Scientist: The target is a DUF424 domain-containing protein from Archaea: MMYLKIHDGKGGKVVAVCDRELIGKVLEEGDVFIDLDKYRGFYIGDISDDGAVREALKSFDSANLVGERAVNVALHMNLAEKGDIMYINTTPYIQLYRIEGGEGV

The starting design is a 76-residue minibinder: GYQTIYVRESDGTVVAYDYELIDRNGVYVLKLESVSDVPASEVSEKYIVEREEGYPVTFKSPDGQYVTLFIERKPR

Backbone model:
């Protein structure tokens, strides 16, 4: 299961997806980190399965995906390739945005 | 291609985040390339984005797209 939250505002549609078990962790490597405790409000929305996340990812201006389950949904949809996936410690993540039709004005 | 984002961190430091942009059929993957401190005097204030507490930085790129950053430089 994953957390799914859709942010819709001046910045367009932002889809945030995080594997449920990652919430409350700080993922860090080298000079960078992802603070999933501080970012609870960004990620915590509906508890969702792969189907719900897939539906949400059909349209977005930006998408932020953290965790193996979240990233795998994007791979299954061909939004990214395995070689595009980044890791922080052992946790995969990706950040996506769409240019075509994605004007925020 | 590349995109550089200038963020004023909570400690007042201006940090440059350099991203590689990879085009996947009209969807771009952002891959962080480097993070470096930059003297604030070297960056125009209009290009510096303030980091919001508890929310990834959102900014409008020169090509008009809204981009969010959730990777952060560790405090020094």
């Amino acid at each position: 299961m994953m957390y799914l939250k859709i942010h819709d505002g001046k910045g367009g549609k932002v889809v945030a997806v995080c594997d449920r078990e990652l919430i409350g962790k700080v993922l860090e490597e080298g000079d960078v980190f992802i603070d999933l405790d501080k970012y609870r409000g960004f990620y915590i929305g509906d508890i969702s399965d792969d189907g719900a996340v897939r539906e949400a990812l059909k349209s977005f201006d930006s998408a932020n995906l953290v965790g193996e389950r979240a990233v795998n949904v994007a791979l299954h949809m061909n939004l990214a390739e395995k070689g595009d996936i980044m890791y922080i410690n052992t946790t995969p993540y990706i950040q996506l945005y769409r240019i075509e039709g994605g004007e925020g004005v | 291609g590349y995109q550089t984002i200038y963020v004023r961190e909570s400690d007042g430091t201006v940090v440059a985040y350099d991203y590689e942009l990879i085009d996947r059929n009209g969807v771009y993957v952002l891959k962080l390339e480097s993070v470096s401190d930059v003297p604030a005097s070297e960056v125009s204030e209009k290009y510096i984005v303030e980091r919001e507490e508890g929310y990834p930085v959102t900014f409008k790129s020169p090509d008009g797209q809204y981009v969010t950053l959730f990777i952060e430089r560790k405090p020094r």

How does it sit?

Colleague: Every structure and outcome here is computed, not measured. The binder's third strand pairs with the target backbone at Gln95 and Tyr97. Binder Phe70 and Ile71 lie on a largely hydrophobic patch around target Ile34 and Tyr93, and the following loop hydrogen-bonds to the backbone of target Asp31 and Phe33.

Scientist: Does Leu32Val/Tyr55Arg/Thr68Asn make it a better binder?

Colleague: No, it's predicted to be no different. Binder position 32 remains marginal. Arg55 trades packing on target His7 and Phe42 for a backbone hydrogen bond with Tyr39, while Asn68 trades target Val14 and Asn64 for one with Gln95. The exchanges may cancel.

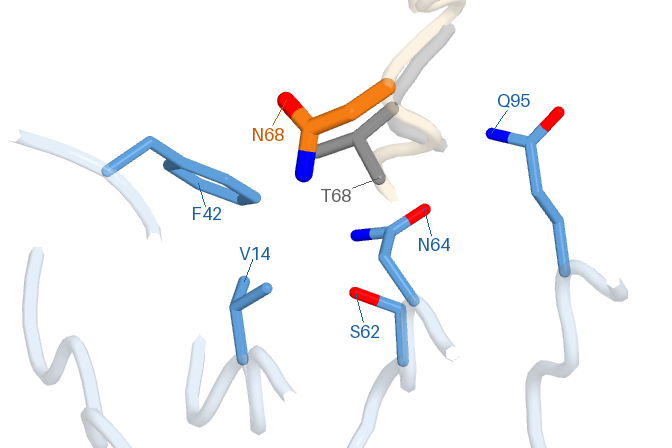
Thr68Asn near target Val14, Asn64 and Gln95, with the old side chain gray, the new one orange and target residues blue. Each close-up shows one of several predicted models, with close polar atoms joined by dashes; the discussion ignores those that don't recur across predictions.

Scientist: Is Gly54Ala/Lys60Met likely to hurt the interaction?

Colleague: No, it probably stays the same. Binder position 54 only grazes the target, and 60 makes no lasting contact, before or after.

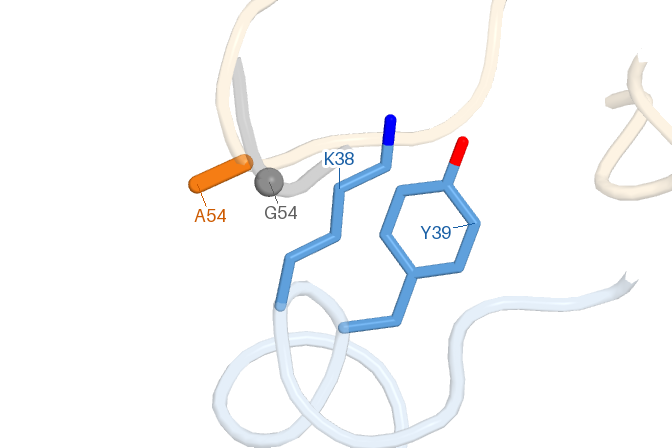
Gly54Ala beside target Lys38 and Tyr39.

Scientist: Does Arg24Tyr/Tyr28Val/Glu72Tyr help or hurt?

Colleague: It's predicted to hurt, and no reliable binding arrangement emerges. In the baseline, binder Arg24 forms salt bridges with target Glu81 and Asp84, Tyr28 rests on target Tyr97 and Ile99, and Glu72 pairs with target Lys38. Changing all three may remove too much support, but none can be singled out.

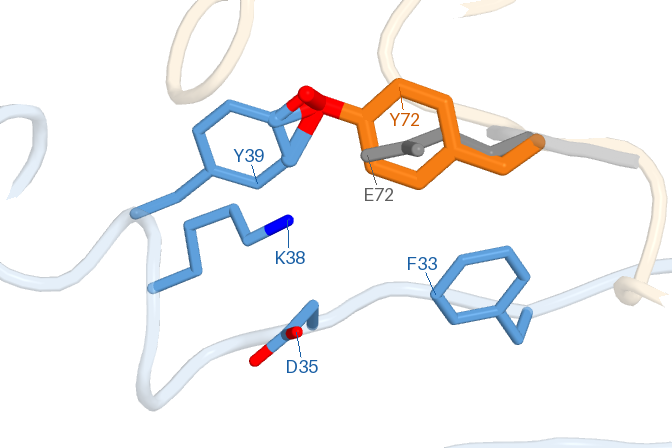
Glu72Tyr with target Phe33, Lys38 and Tyr39.

Scientist: Does Val27Ser/Arg51Lys/Tyr55Phe improve binding?

Colleague: No, the prediction is about level. Ser27 loses valine's packing on target Phe60 and Leu96. Lys51 gives up a hydrogen bond to target Tyr39 and sits near the like-charged Lys38, while Phe55 only brushes Tyr39. Those contacts appear dispensable here.

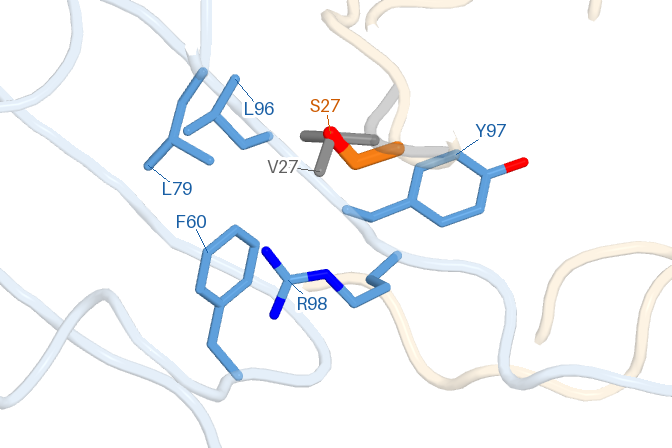
Val27Ser among target Phe60, Leu79 and Leu96.

Scientist: Would Tyr55Lys/Lys60Pro weaken the interaction?

Colleague: Probably not; it comes out about the same. Lys55 replaces ring packing on target His7 and Phe42 with a backbone hydrogen bond to Tyr39. Pro60 makes no stable contact either.

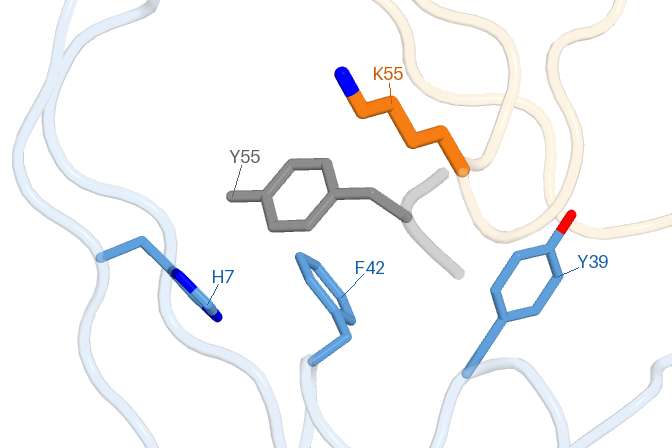
Tyr55Lys near target His7, Tyr39 and Phe42.

Scientist: Is Val27Asn/Tyr28Leu/Gln65Lys a help or a hindrance?

Colleague: Neither, as modelled. Asn27 loses valine's packing, while Leu28 keeps tyrosine's strand pairing and its contacts with target Tyr97 and Ile99. Lys65 swaps a hydrogen bond to the target's Arg98 backbone for salt bridges with Asp61 and Glu100, without a net gain.

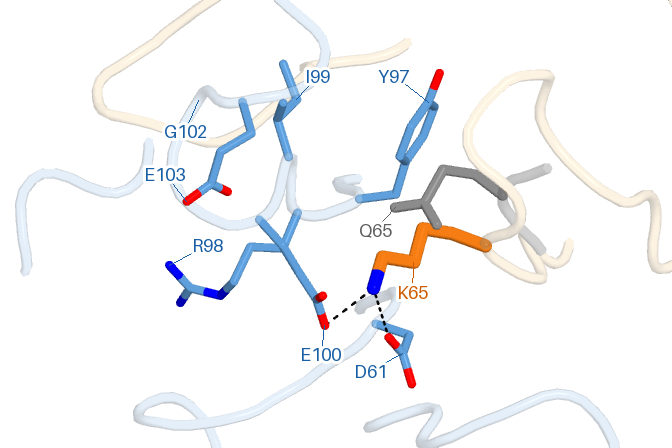
Gln65Lys with target Asp61, Tyr97 and Glu100.

Scientist: Does Val67Ile/Phe70Leu make a better binder?

Colleague: Yes, it's predicted to, and it becomes the baseline. Ile67, in the fifth strand, still packs on target Tyr97. Leu70 keeps only Gln95 from phenylalanine's broad patch on the target, while binder Thr68 gains a backbone hydrogen bond with target Tyr97. The strand may settle better, though neither substitution is tested alone.

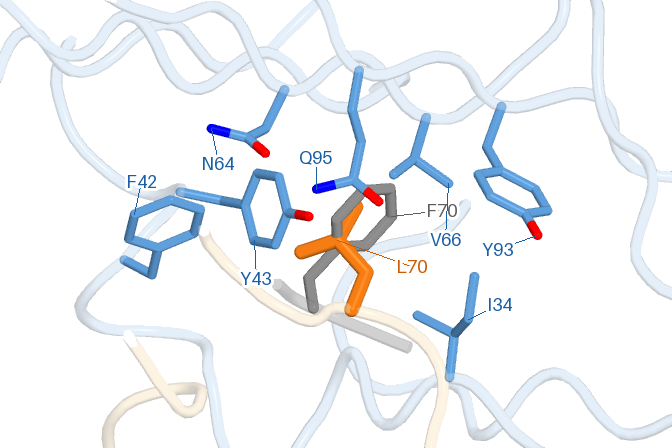
Phe70Leu near target Ile34, Val66, Tyr93 and Gln95.

Scientist: Is Lys60Leu likely to harm binding?

Colleague: No, it should stay about the same. Neither side chain at this fourth-strand position holds on to the target.

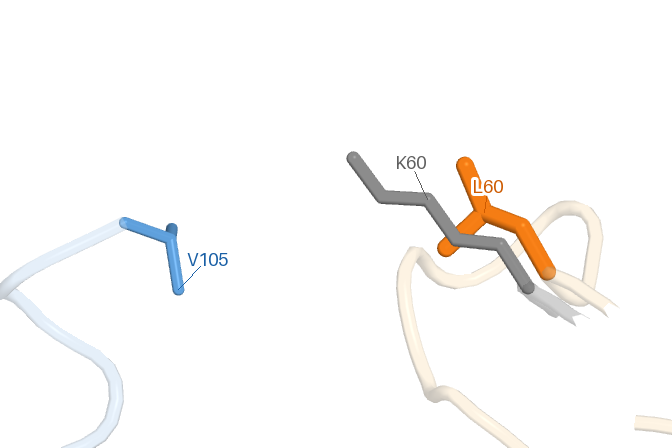
Lys60Leu shown with target Val105.

Scientist: Does Arg24Tyr/Asp63Glu/Tyr66Asp help or hurt?

Colleague: Neither, by prediction. Tyr24 gives up the salt bridge to target Asp84 but lies against Leu79, Ala80 and Glu81, which may compensate. Glu63 loses contact with target Ile99, and Asp66 loses tyrosine's packing on target Lys10 and Gly11.

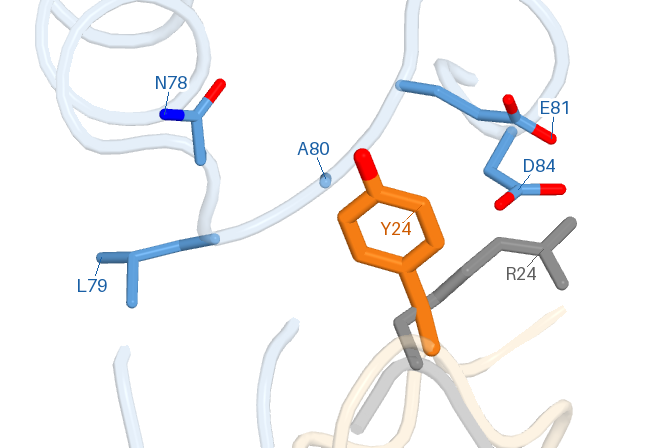
Arg24Tyr beside target Leu79, Ala80, Glu81 and Asp84.

Scientist: Is the binder better with Lys31Leu/Pro56Asn/Arg76Ile?

Colleague: No, it's expected to bind similarly. Leu31 packs on target Met86, as lysine does, presumably through its hydrocarbon stem. Asn56 keeps target Tyr39 but loses Phe42, and Ile76 drops a glancing contact with target Asp31.

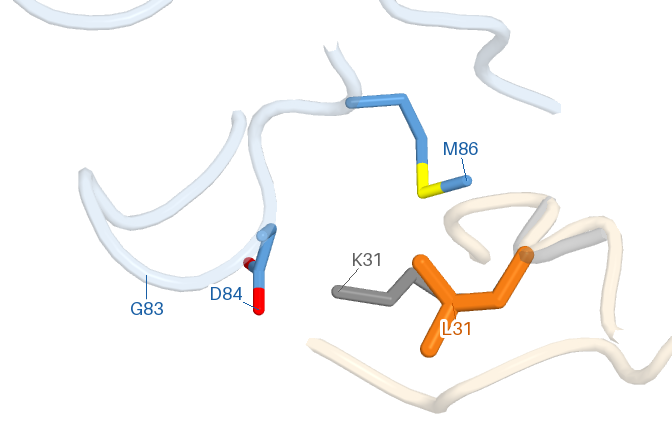
Lys31Leu next to target Asp84 and Met86.

Scientist: Could Val27Pro/Lys60Glu damage the interaction?

Colleague: It probably leaves it unchanged. Pro27 rests on target Leu79 instead of Leu96, exchanging one hydrophobic partner for another. Glu60, like lysine, stays unengaged.

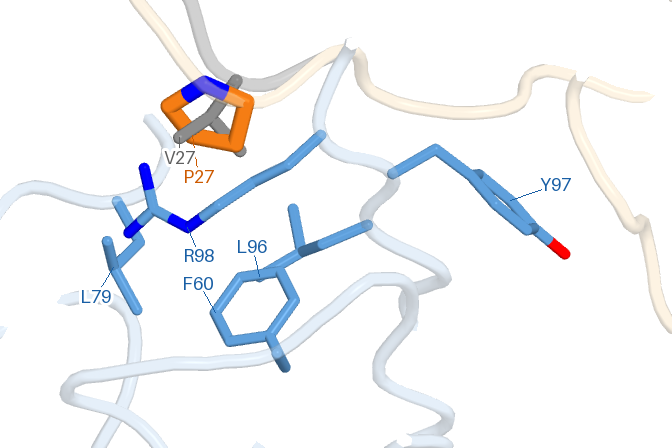
Val27Pro near target Leu79 and Leu96.

Scientist: Does Tyr55Lys alone help or hurt?

Colleague: It's predicted to help, and is carried forward. Tyrosine's hydrogen bond to target His7 and its packing on His7 and Phe42 give way to a light touch on Tyr39, which doesn't explain a gain. Elsewhere, binder Tyr28 and Gln65 regain packing on target Tyr97, so releasing this loop may let the strands sit better. The earlier variant with Lys55 comes out level, so context seems to matter.

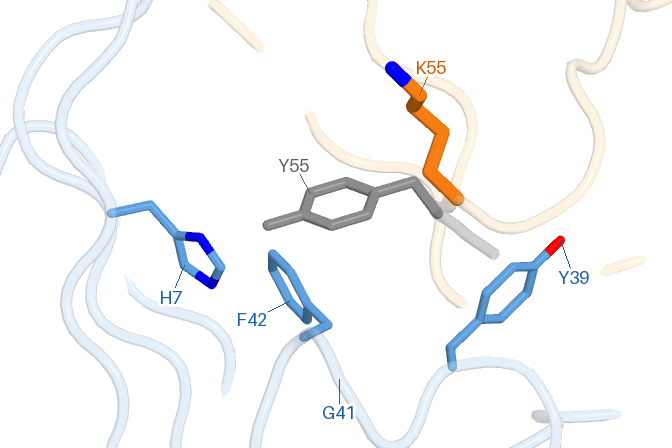
Tyr55Lys with target His7, Tyr39 and Phe42.

Scientist: Does Tyr28Arg/Lys55Arg/Arg73Phe improve the binder?

Colleague: No, it's predicted to be worse. Arg28 keeps the strand pairing but no longer packs on target Tyr97, and binder Leu30 and Gln65 leave that ring too. Arg55 still only skims target Tyr39, and Phe73 gains packing on target Asp31. Poorer coverage of Tyr97 is a plausible cause, though binder Leu21 moves onto it.

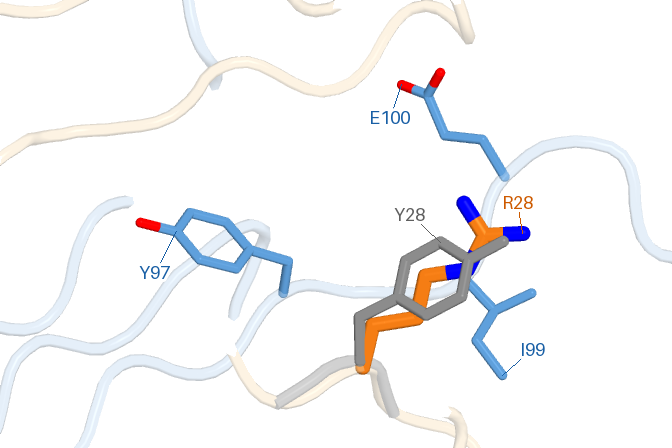
Tyr28Arg beside target Tyr97 and Ile99.

Scientist: Is Leu21Phe/Glu53Lys/Glu72Tyr likely to hurt?

Colleague: No, it should actually help, and it becomes the baseline. Phe21, in the second strand, packs on target Tyr97, which leucine hardly reaches. Lys53 loses a faint contact with target Lys38. Tyr72 gives up a hydrogen bond to target Tyr39 but keeps the backbone pairing with Phe33 and packs on both rings. Aromatic side chains plausibly suit these aromatic partners, though the credit can't be divided.

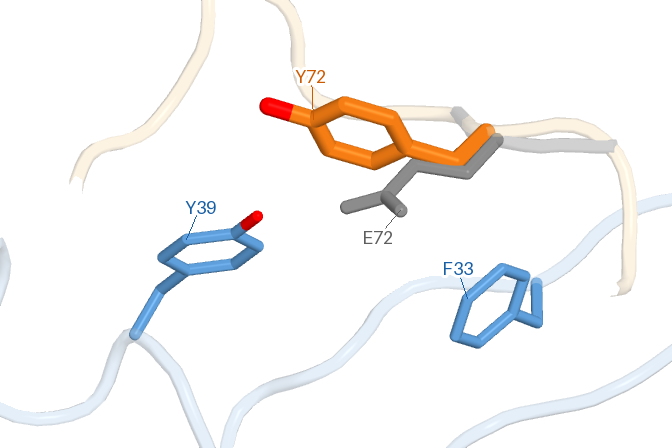
Glu72Tyr against target Phe33 and Tyr39.

Scientist: Does Val35Ile/Thr68Phe help or hurt?

Colleague: It's predicted to hurt badly. Ile35 still packs on target Val32. Phe68 keeps threonine's contact with target Phe42 and its backbone hydrogen bonds to Asn64 and Gln95, and adds Val14. These contacts don't explain the drop; the extra bulk may strain the fit.

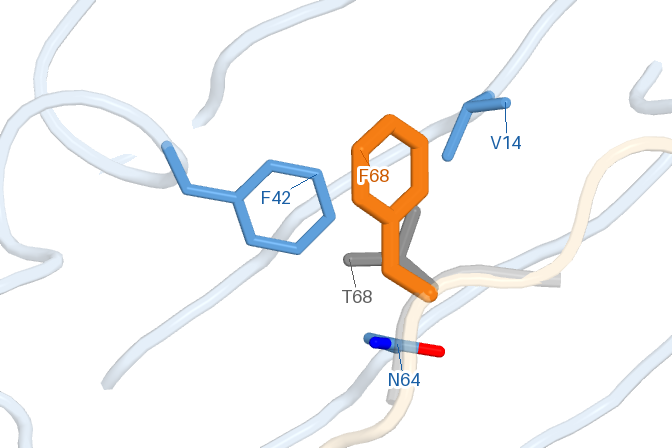
Thr68Phe among target Val14, Phe42 and Asn64.

Scientist: Does Ser61Met/Ile71Ser make a better binder?

Colleague: No, a far worse one in the predictions. Met61 loses serine's contact with target Tyr97. Ser71 is small and polar, and only grazes the hydrophobic patch where isoleucine packs on target Val32, Ile34 and Tyr93. That loss is the likelier cause, but it isn't isolated.

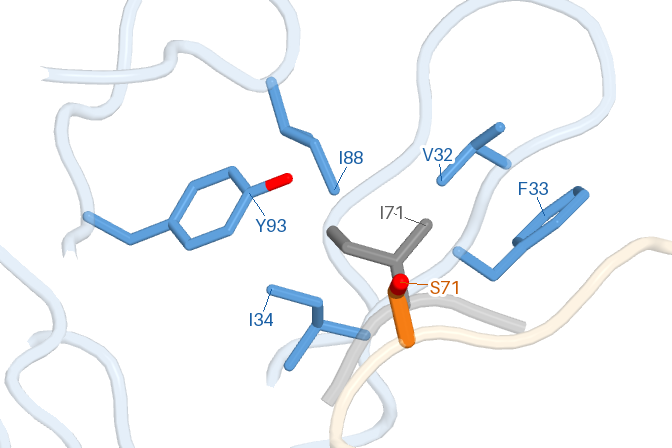
Ile71Ser near target Val32, Ile34 and Tyr93.

Scientist: Would Val27Glu harm the interaction?

Colleague: Yes, it likely does. Glu27 leaves target Leu96 for Leu79 and forms a salt bridge with Arg98. Variants with serine, asparagine or proline also lose that Leu96 packing yet hold level, so the cost may come from placing a charge among hydrophobic residues.

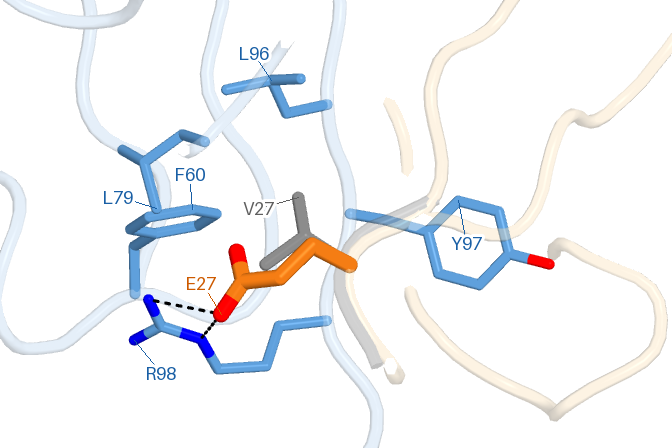
Val27Glu with target Leu79, Leu96 and Arg98.

Scientist: Which design comes out best overall?

Colleague: The one carrying Leu21Phe/Glu53Lys/Tyr55Lys/Val67Ile/Phe70Leu/Glu72Tyr, predicted to be far better than the start, with a confidently modelled interface: GYQTIYVRESDGTVVAYDYEFIDRNGVYVLKLESVSDVPASEVSEKYIVEREKGKPVTFKSPDGQYITLLIYRKPR

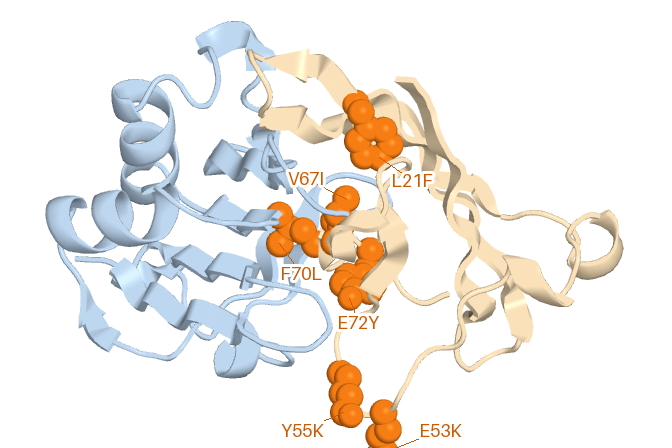
The final complex, target pale blue and binder pale orange, with side chains that differ from the start as orange spheres.

Scientist: So what does this target want from a binder?

Colleague: The predictions favor backbone pairing from binder positions 28 and 30 to target Tyr97 and Gln95, and from 72 and 74 to target Phe33 and Asp31. They favor surrounding target Tyr97 with hydrophobic side chains, such as Phe21, Ile67, and tyrosine or leucine at 28. Binder Leu70 and Ile71 cover the target's Ile34 and Tyr93 patch, where the final pose gives leucine broader contact, and Tyr72 lies on target Phe33 and Tyr39. At the edges, binder Arg24 and Lys74 meet the target's acidic residues. In this setting, lysine is preferred to tyrosine at 55, while 60 tolerates varied side chains.

They argue against glutamate at 27. Less certainly, because these substitutions come in combinations, they argue against arginine at 28, a bulky ring at 68 and a small polar residue at 71.